Nanobody mutations against a FaeA-like protein from Serratia marcescens

Target, FaeA-like protein (possibly a single domain): MALREMHSALVELSHNEKRKVEGEKQETWPGTRELAEQCDVDIYRARALLLKLVEQKLARKSEKRFHKSLRWLAINTRN

Starting binder, a nanobody: QVQLQESGGGLVQPGGSLRLSCAASGTIVSSVGMGWYRQAPGKERELVASISSSGNTYYAESVEGRFTISRDNVKNTLYLQMNSLKPEDTAMYYCRDFSTRSWGQGTQVTVSS

This is the structural model for those sequences.
């Protein structure tokens, strides 16, 4: 439920045209604070949920922080 | 202002197929990220499928391999092709524009023998 809600938020933000998210440019990916705000959870819980999504191969984590925040990308399925 | 109108829902037997349509105005479906959500009675609304303007797609695990999201730029319409339908797919299905966060009014899909 909370995990599903976080995953949905990540997919929406990853597919949001206003962000112009680009797969190879990790600085463009959604950040932990933005995702926390969208799901109405604190940043520590958001990071825990996002790491769980990475474990389940539903998300990627950036290799470093950008503007003091890790970045996250939804793993697209087919097409 | 964006307006989204879903259609194509109905009553279908298990194993059947339906194609949902979401006619859009006030936006160009190929220029925005869009998706389909569904909500069964007593459950939270869940993301079923989405497509970015560049054509990247996502499908919920429960529908992977059975549903296909697509769009028709001439008709300015988003589609959800639903194959091998199961009773668990019974829900109100909603179209959503991710950039404006707009919703349609929904179309009912009922899968029952």
């Amino acid at each position: 439920m909370a995990l599903r809600e976080m995953h949905s938020a990540l997919v929406e933000l990853s597919h949001n045209e206003k962000r112009k998210v680009e797969g190879e440019k990790q600085e463009t990916w959604p950040g932990t604070r933005e995702l926390a705000e969208q799901c109405d959870v604190d940043i520590y819980r958001a990071r825990a949920l996002l790491l769980k999504l990475v474990e389940q191969k539903l998300a990627r984590k950036s290799e470093k922080r950008f503007h003091k925040s890790l970045r996250w990308l939804a793993i697209n399925t087919r097409n | 202002q964006v307006q989204l109108q879903e259609s194509g829902g109905g009553l279908v037997q298990p194993g059947g197929s339906l194609r949902l349509s979401c006619a859009a105005s006030g936006t160009i479906v190929s220029s925005v990220g869009m998706g389909w959500y569904r909500q069964a009675p007593g459950k939270e609304r869940e993301l079923v499928a989405s497509i970015s303007s560049s054509g990247n797609t996502y499908y919920a695990e429960s529908v992977e391999g059975r549903f296909t999201i697509s769009r028709d730029n001439v008709k300015n319409t988003l589609y959800l092709q639903m194959n091998s339908l199961k009773p668990e797919d019974t829900a109100m299905y909603y179209c959503r524009d991710f950039s404006t966060r707009s919703w349609g009014q929904g179309t009912q899909v009922t899968v029952s023998s």

The site is mostly helical, running along the target's Ser8, Val11, Glu12, His15 and Glu17, with a loop around Thr77 alongside. The binder's CDR2 spans His15 and that loop, while CDR3 meets Glu12 and His15. Numbering is sequential along each chain, with no antibody scheme. All structures and binding effects here are computed and would need testing at the bench. Each variant is built on and compared with the incumbent, the best design so far.

The first variant pairs Thr57Arg in CDR2 with Arg101Lys in CDR3, and the prediction is that it enhances binding. Arg57 keeps the backbone-to-backbone hydrogen bond with the target's Thr77 but gives up threonine's bond to the Arg78 backbone. Lys101, like the arginine, only grazes the target's Gln38. The binder's Tyr59 shifts its packing from Arg78 to Thr77, its Glu64 also meets Thr77, and its Phe98 gains a backbone hydrogen bond to Asn16. Neither mutation can take sole credit, and both carry forward.

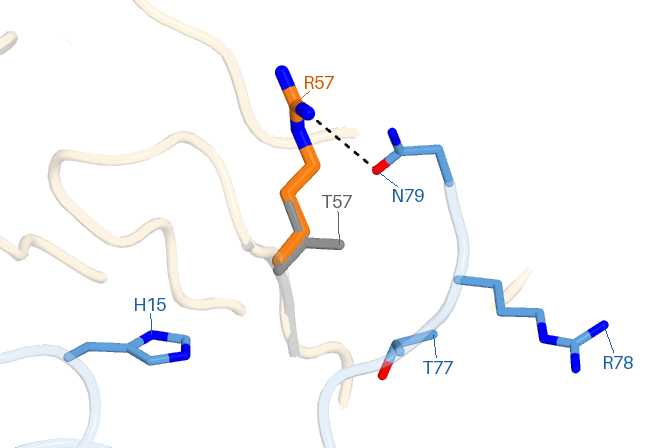
Thr57Arg near the target's His15, Thr77 and Arg78, with the old side chain in gray, the new one in orange and target residues in blue. Throughout, dashed lines are the polar contacts of just the one model drawn; the text goes by what most predictions agree on, which may be fewer bonds.

Introduced into this binder, Tyr58Ser in CDR2 is a large predicted setback. The tyrosine lies against the target's His7 and Val11, and with serine the complex cannot be modelled reliably. Serine is probably too small to cover the patch that the ring buries.

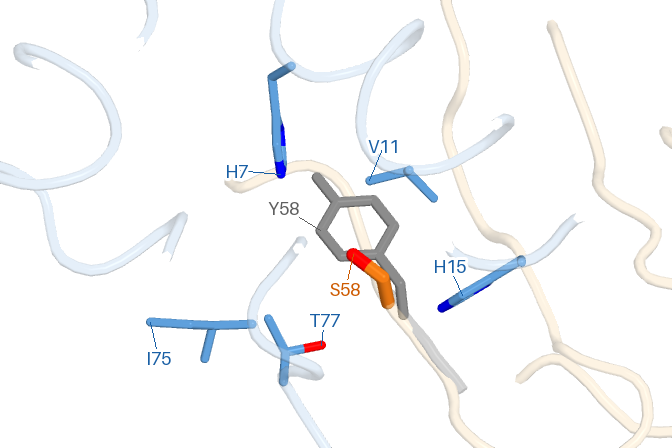
Tyr58Ser with the target's His7, Val11 and Thr77.

The Lys101Glu variant seems, as modelled, to bind far less strongly than the incumbent, with no dependable placement on the target. The lysine's faint contact with the target's Gln38 does not explain this. Reversing a CDR3 charge might be unwelcome opposite acidic residues such as the target's Glu12, but that is conjecture.

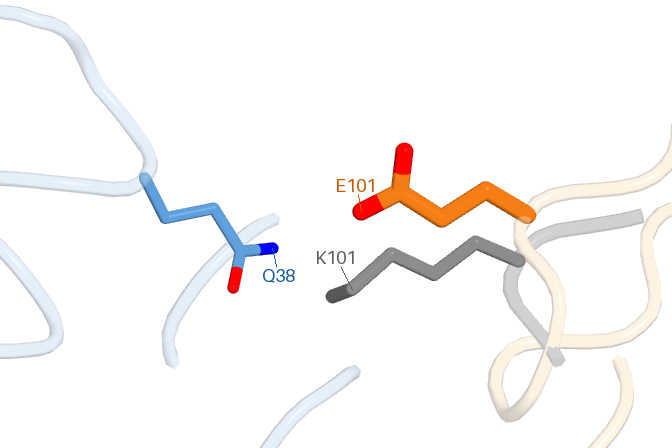
Lys101Glu beside the target's Gln38.

For Gly33Thr in CDR1 with Tyr59Met in CDR2, the computed verdict is strongly detrimental, and the binding arrangement becomes uncertain. In the incumbent, Gly33 skims the target's His15 and Glu17, while Tyr59 rests on Thr77 and hydrogen-bonds to it through the backbone. A branched side chain may crowd position 33, or methionine may support the loop less well than a ring.

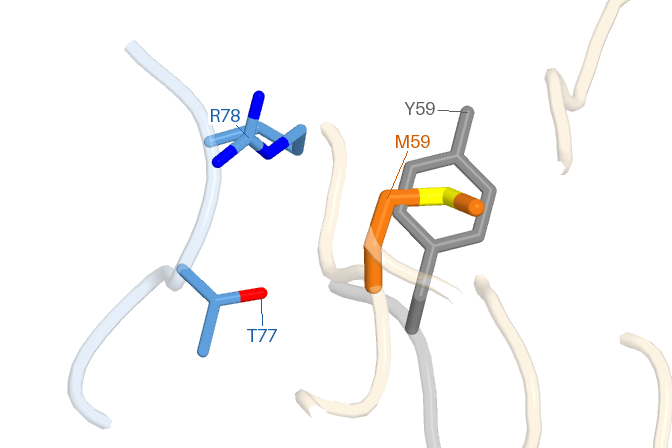
Tyr59Met with the target's Thr77 and Arg78.

Ile51Thr in CDR2 is a predicted gain for binding. Both residues only brush the target's His15, so the contacts offer no explanation. This position usually faces into the nanobody, and a smaller side chain may subtly adjust how CDR2 sits. Thr51 joins the incumbent.

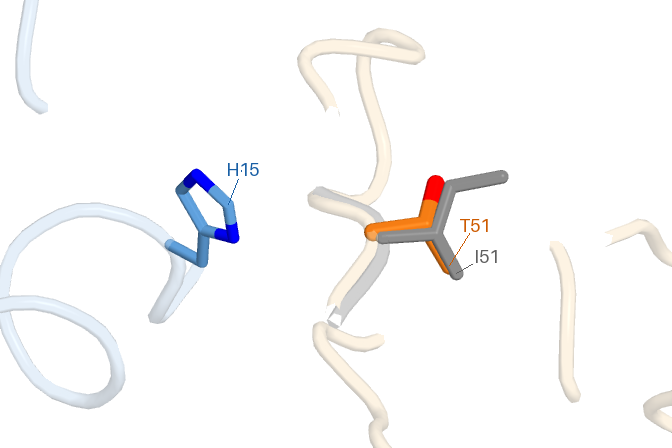
Ile51Thr near the target's His15.

Next come Val32Arg and Gly33Asp in CDR1, and the predicted call is that they greatly reduce binding. Val32 rests against the target's Glu17, but Arg32 finds no stable partner, despite its complementary charge. Asp33 presses on His15, and the framework's Leu47 gains a backbone hydrogen bond to the target's Ser8. However, the binder's Arg57 and Tyr59 both lose their backbone bonds to Thr77. Added bulk in CDR1 may lever CDR2 off the target's loop.

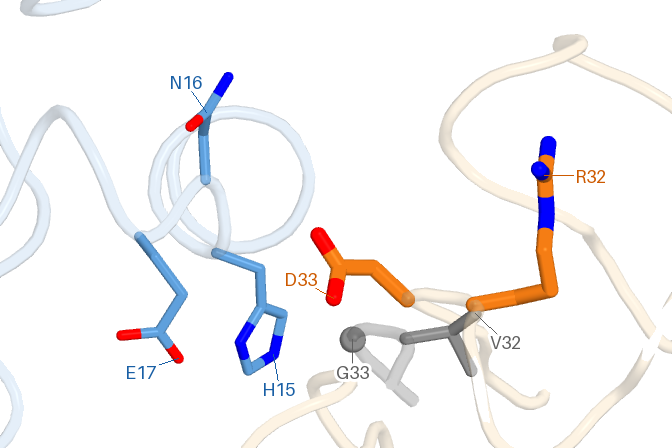
Gly33Asp and Val32Arg facing the target's His15, Asn16 and Glu17.

Brought in together, Tyr59Lys and Phe98Leu are a major setback for predicted binding, and no trustworthy complex emerges. They remove the ring that lies on the target's Thr77 and the one that covers Glu12 and His15. Flat aromatic faces plausibly fit these surfaces better than aliphatic chains, though either mutation could be responsible.

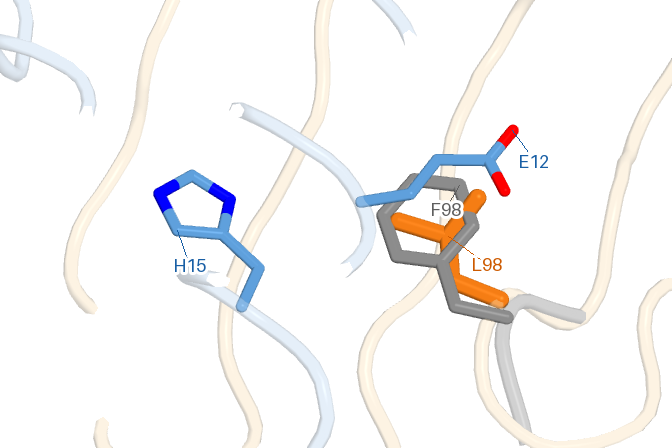
Phe98Leu with the target's Glu12 and His15, the variant overlaid on the earlier design's pose.

It seems from the prediction that the Ser52Ile variant binds far more weakly than the incumbent. The CDR2 serine sits against the target's His15, and isoleucine leaves the binder without a clear docking position. Since the mutation stands alone, it points directly at this spot, which probably lacks room for a bulky side chain.

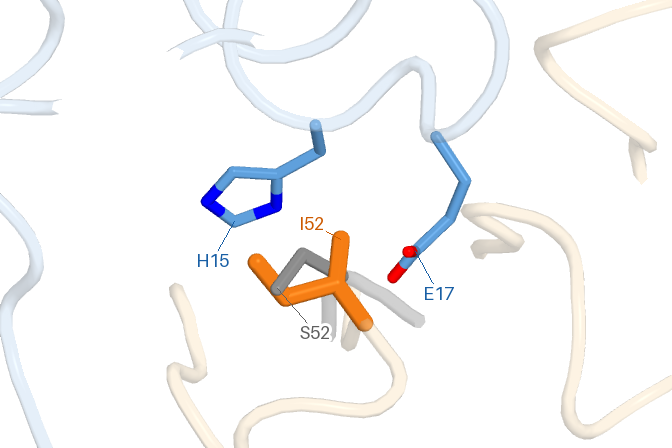
Ser52Ile beside the target's His15 and Glu17.

The predicted verdict on Ser52Ile combined with Asn56Arg and Arg57Thr is strongly detrimental. The incumbent's Ser52, Asn56 and Arg57 meet the target's His15, Asn76 and Thr77 respectively, but the variant cannot be placed reliably. Isoleucine alone has the same effect, so this says little about the other mutations except that they do not rescue it.

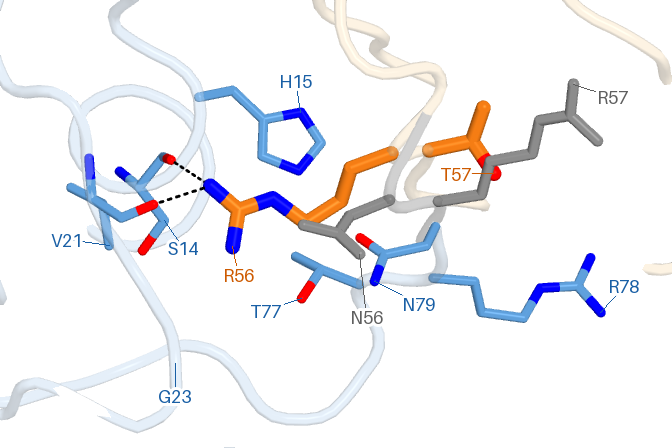
Asn56Arg and Arg57Thr near the target's His15, Thr77 and Arg78.

Arg57Tyr, Tyr58Leu and Phe98Tyr together are a predicted loss for binding. The backbone bond at position 57 moves from the target's Thr77 to Asn76. Leu58 keeps Val11 but trades His7 for Ala74, Ile75 and Asn76. Tyr98 covers Glu12 and His15, with a backbone bond to Asn16. The binder also loses Tyr37's hydrogen bond to Glu12, Leu47's contact with Ser8 and Asn56's with Asn76. The shifted pairing with the target's loop may be a poorer fit.

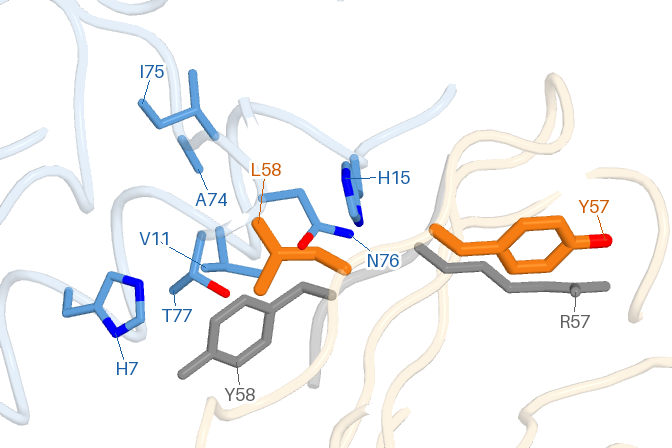
Tyr58Leu and Arg57Tyr with the target's His7, Val11, Asn76 and Thr77.

Taken by itself, Phe98Tyr is predicted to reduce binding. The binder docks differently, with the ring against the target's Glu12 and Gln38 instead of Glu12 and His15. In this background, the added hydroxyl appears to favor an arrangement that takes the ring away from the histidine.

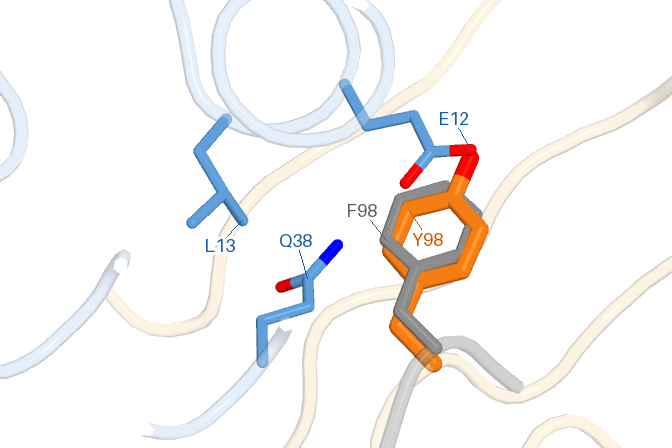
Phe98Tyr with the target's Glu12, Leu13 and Gln38, the old binder overlaid on the new pose.

Introducing Ser52Thr with Arg57Thr is a setback for modelled binding. Thr52 still meets the target's His15, and Thr57 keeps the backbone pairing with Thr77 while adding a side-chain bond to its backbone. The binder's Ser53 gains hydrogen bonds to Glu17, but Val32 loses its contact there, and the framework's Glu44 comes close to the target's Glu5. That repulsion, or the extra methyl at position 52, may outweigh the new bonds.

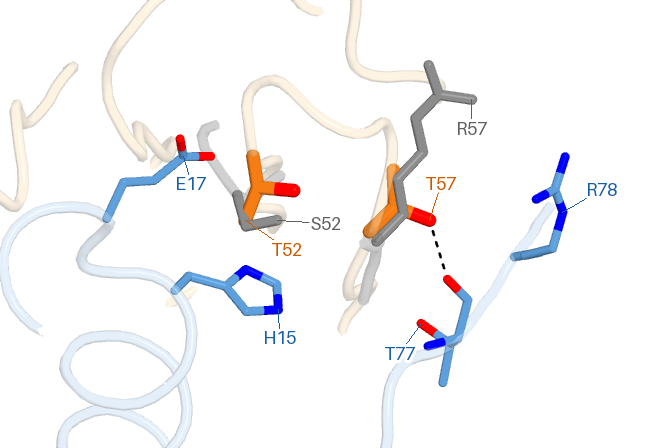
Arg57Thr and Ser52Thr with the target's His15, Glu17 and Thr77.

The variant carrying Ser52Leu, Ser53Tyr and Phe98Lys appears in the prediction to bind much less strongly than the incumbent, with no credible docked structure. Both serines lie by the target's His15, although Ser53 only skirts it and Glu17. Enlarging them while removing the ring over Glu12 and His15 probably spoils the fit, and lysine's possible attraction to Glu12 does not compensate.

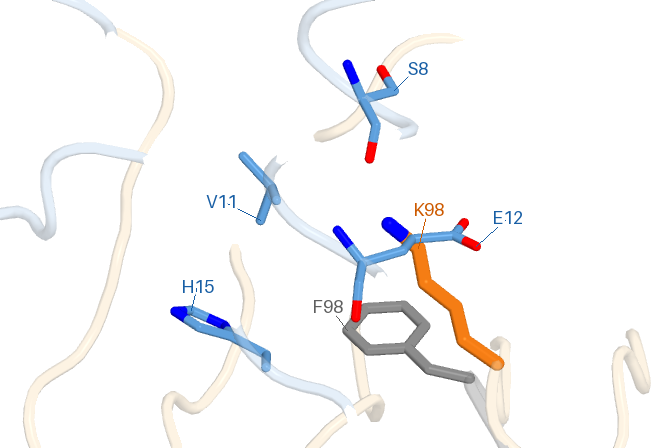
Phe98Lys with the target's Val11, Glu12 and His15, the variant overlaid on the earlier design's pose.

For Ser31Lys, Asn56Gln and Phe98Tyr, the computed verdict is strongly beneficial. Lys31 in CDR1, like the serine, is only marginally in contact with the target's Glu17, though its charge may help. Gln56 lightly touches His15 and Asn76, where asparagine rested on Asn76. Tyr98 stays on Glu12 and His15, and both leans on Asn16 and bonds to it through the backbone. The binder's Ser99 adds a backbone bond to Lys18, while Tyr37 loses its bond to Glu12. Since Phe98Tyr alone is unfavorable, the gain belongs to the combination, perhaps through better seating of CDR3. All three carry forward.

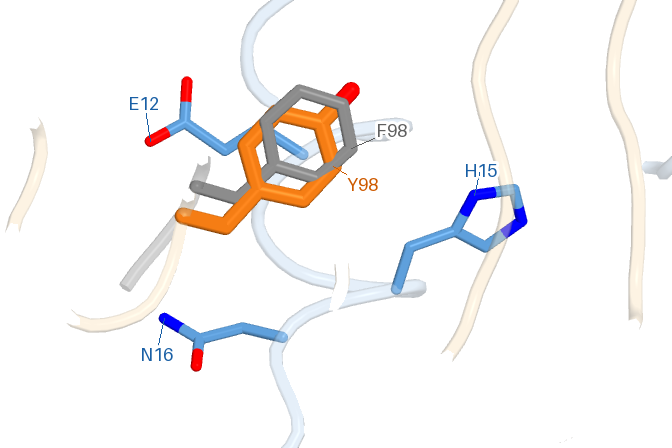
Phe98Tyr with the target's Glu12, His15 and Asn16.

Ser50Gln with Tyr98His is a large predicted loss, leaving the binder's position unresolved. In the incumbent, Ser50 of CDR2 hydrogen-bonds to the target's His15, which Tyr98 also contacts. Glutamine may be too long for that bond, and histidine is a smaller, more polar cover. Their effects cannot be separated here.

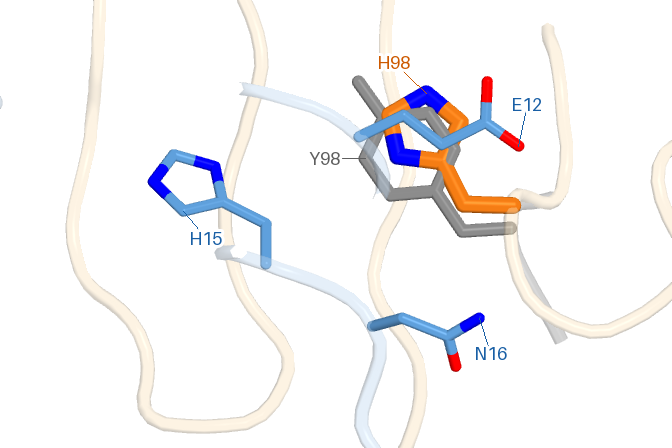
Tyr98His with the target's Glu12, His15 and Asn16, the variant overlaid on the earlier design's pose.

With Ile28Thr, Tyr98Phe and Ser99Asn, the predicted call is sharply reduced binding. Position 28 in CDR1 has no lasting target contact either way. Phe98 keeps the target's Glu12 and His15 but lets go of Asn16, and Asn99 touches Lys18 without the backbone bond. The binder's Tyr37 regains its bond to Glu12, while Tyr59 and Glu64 stop packing against Thr77. A looser hold on both Asn16 to Lys18 and the Thr77 loop is a plausible cause.

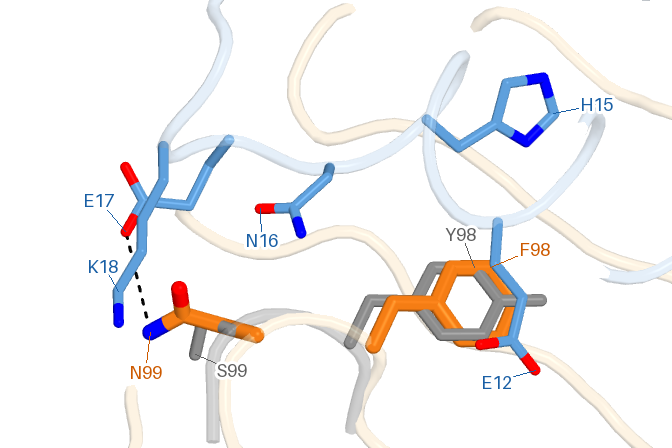
Tyr98Phe and Ser99Asn with the target's Glu12, His15, Asn16 and Lys18.

The best design overall carries Ser31Lys, Ile51Thr, Asn56Gln, Thr57Arg, Phe98Tyr and Arg101Lys. It is predicted to bind far better than the start, with a confidently modelled interface.

Final binder: QVQLQESGGGLVQPGGSLRLSCAASGTIVSKVGMGWYRQAPGKERELVASTSSSGQRYYAESVEGRFTISRDNVKNTLYLQMNSLKPEDTAMYYCRDYSTKSWGQGTQVTVSS

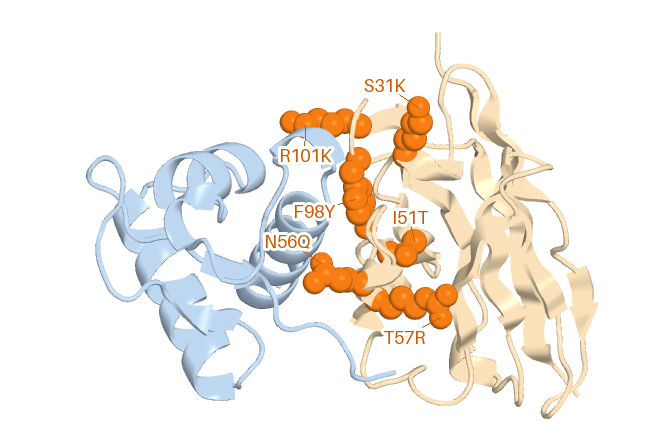
The whole final complex, with the target in pale blue, the binder in pale orange and side chains that differ from the start as orange spheres.

The predictions favor small binder residues around the target's His15: Ser50 for a hydrogen bond, Ser52 for a close fit and probably Gly33 for clearance. They favor Tyr58's ring over His7 and Val11, with Leu47 against Ser8 and Val11, and backbone bonds from Arg57 and Tyr59 to Thr77. In CDR3, Arg96 keeps a salt bridge to Glu12 from start to finish, though it is never varied. Position 98 does best with a large aromatic over Glu12 and His15, with tyrosine preferred only in the company of Lys31 and Gln56, where it and Ser99 form backbone bonds to Asn16 and Lys18. Thr51 and a positive residue at 101 are also favored, for reasons the contacts leave open. The clearest things to avoid are bulk at 52, serine at 58 and glutamate at 101. Combinations that enlarge 33, remove the ring at 59 or 98, or loosen the hold on Thr77 also fare poorly in the predictions.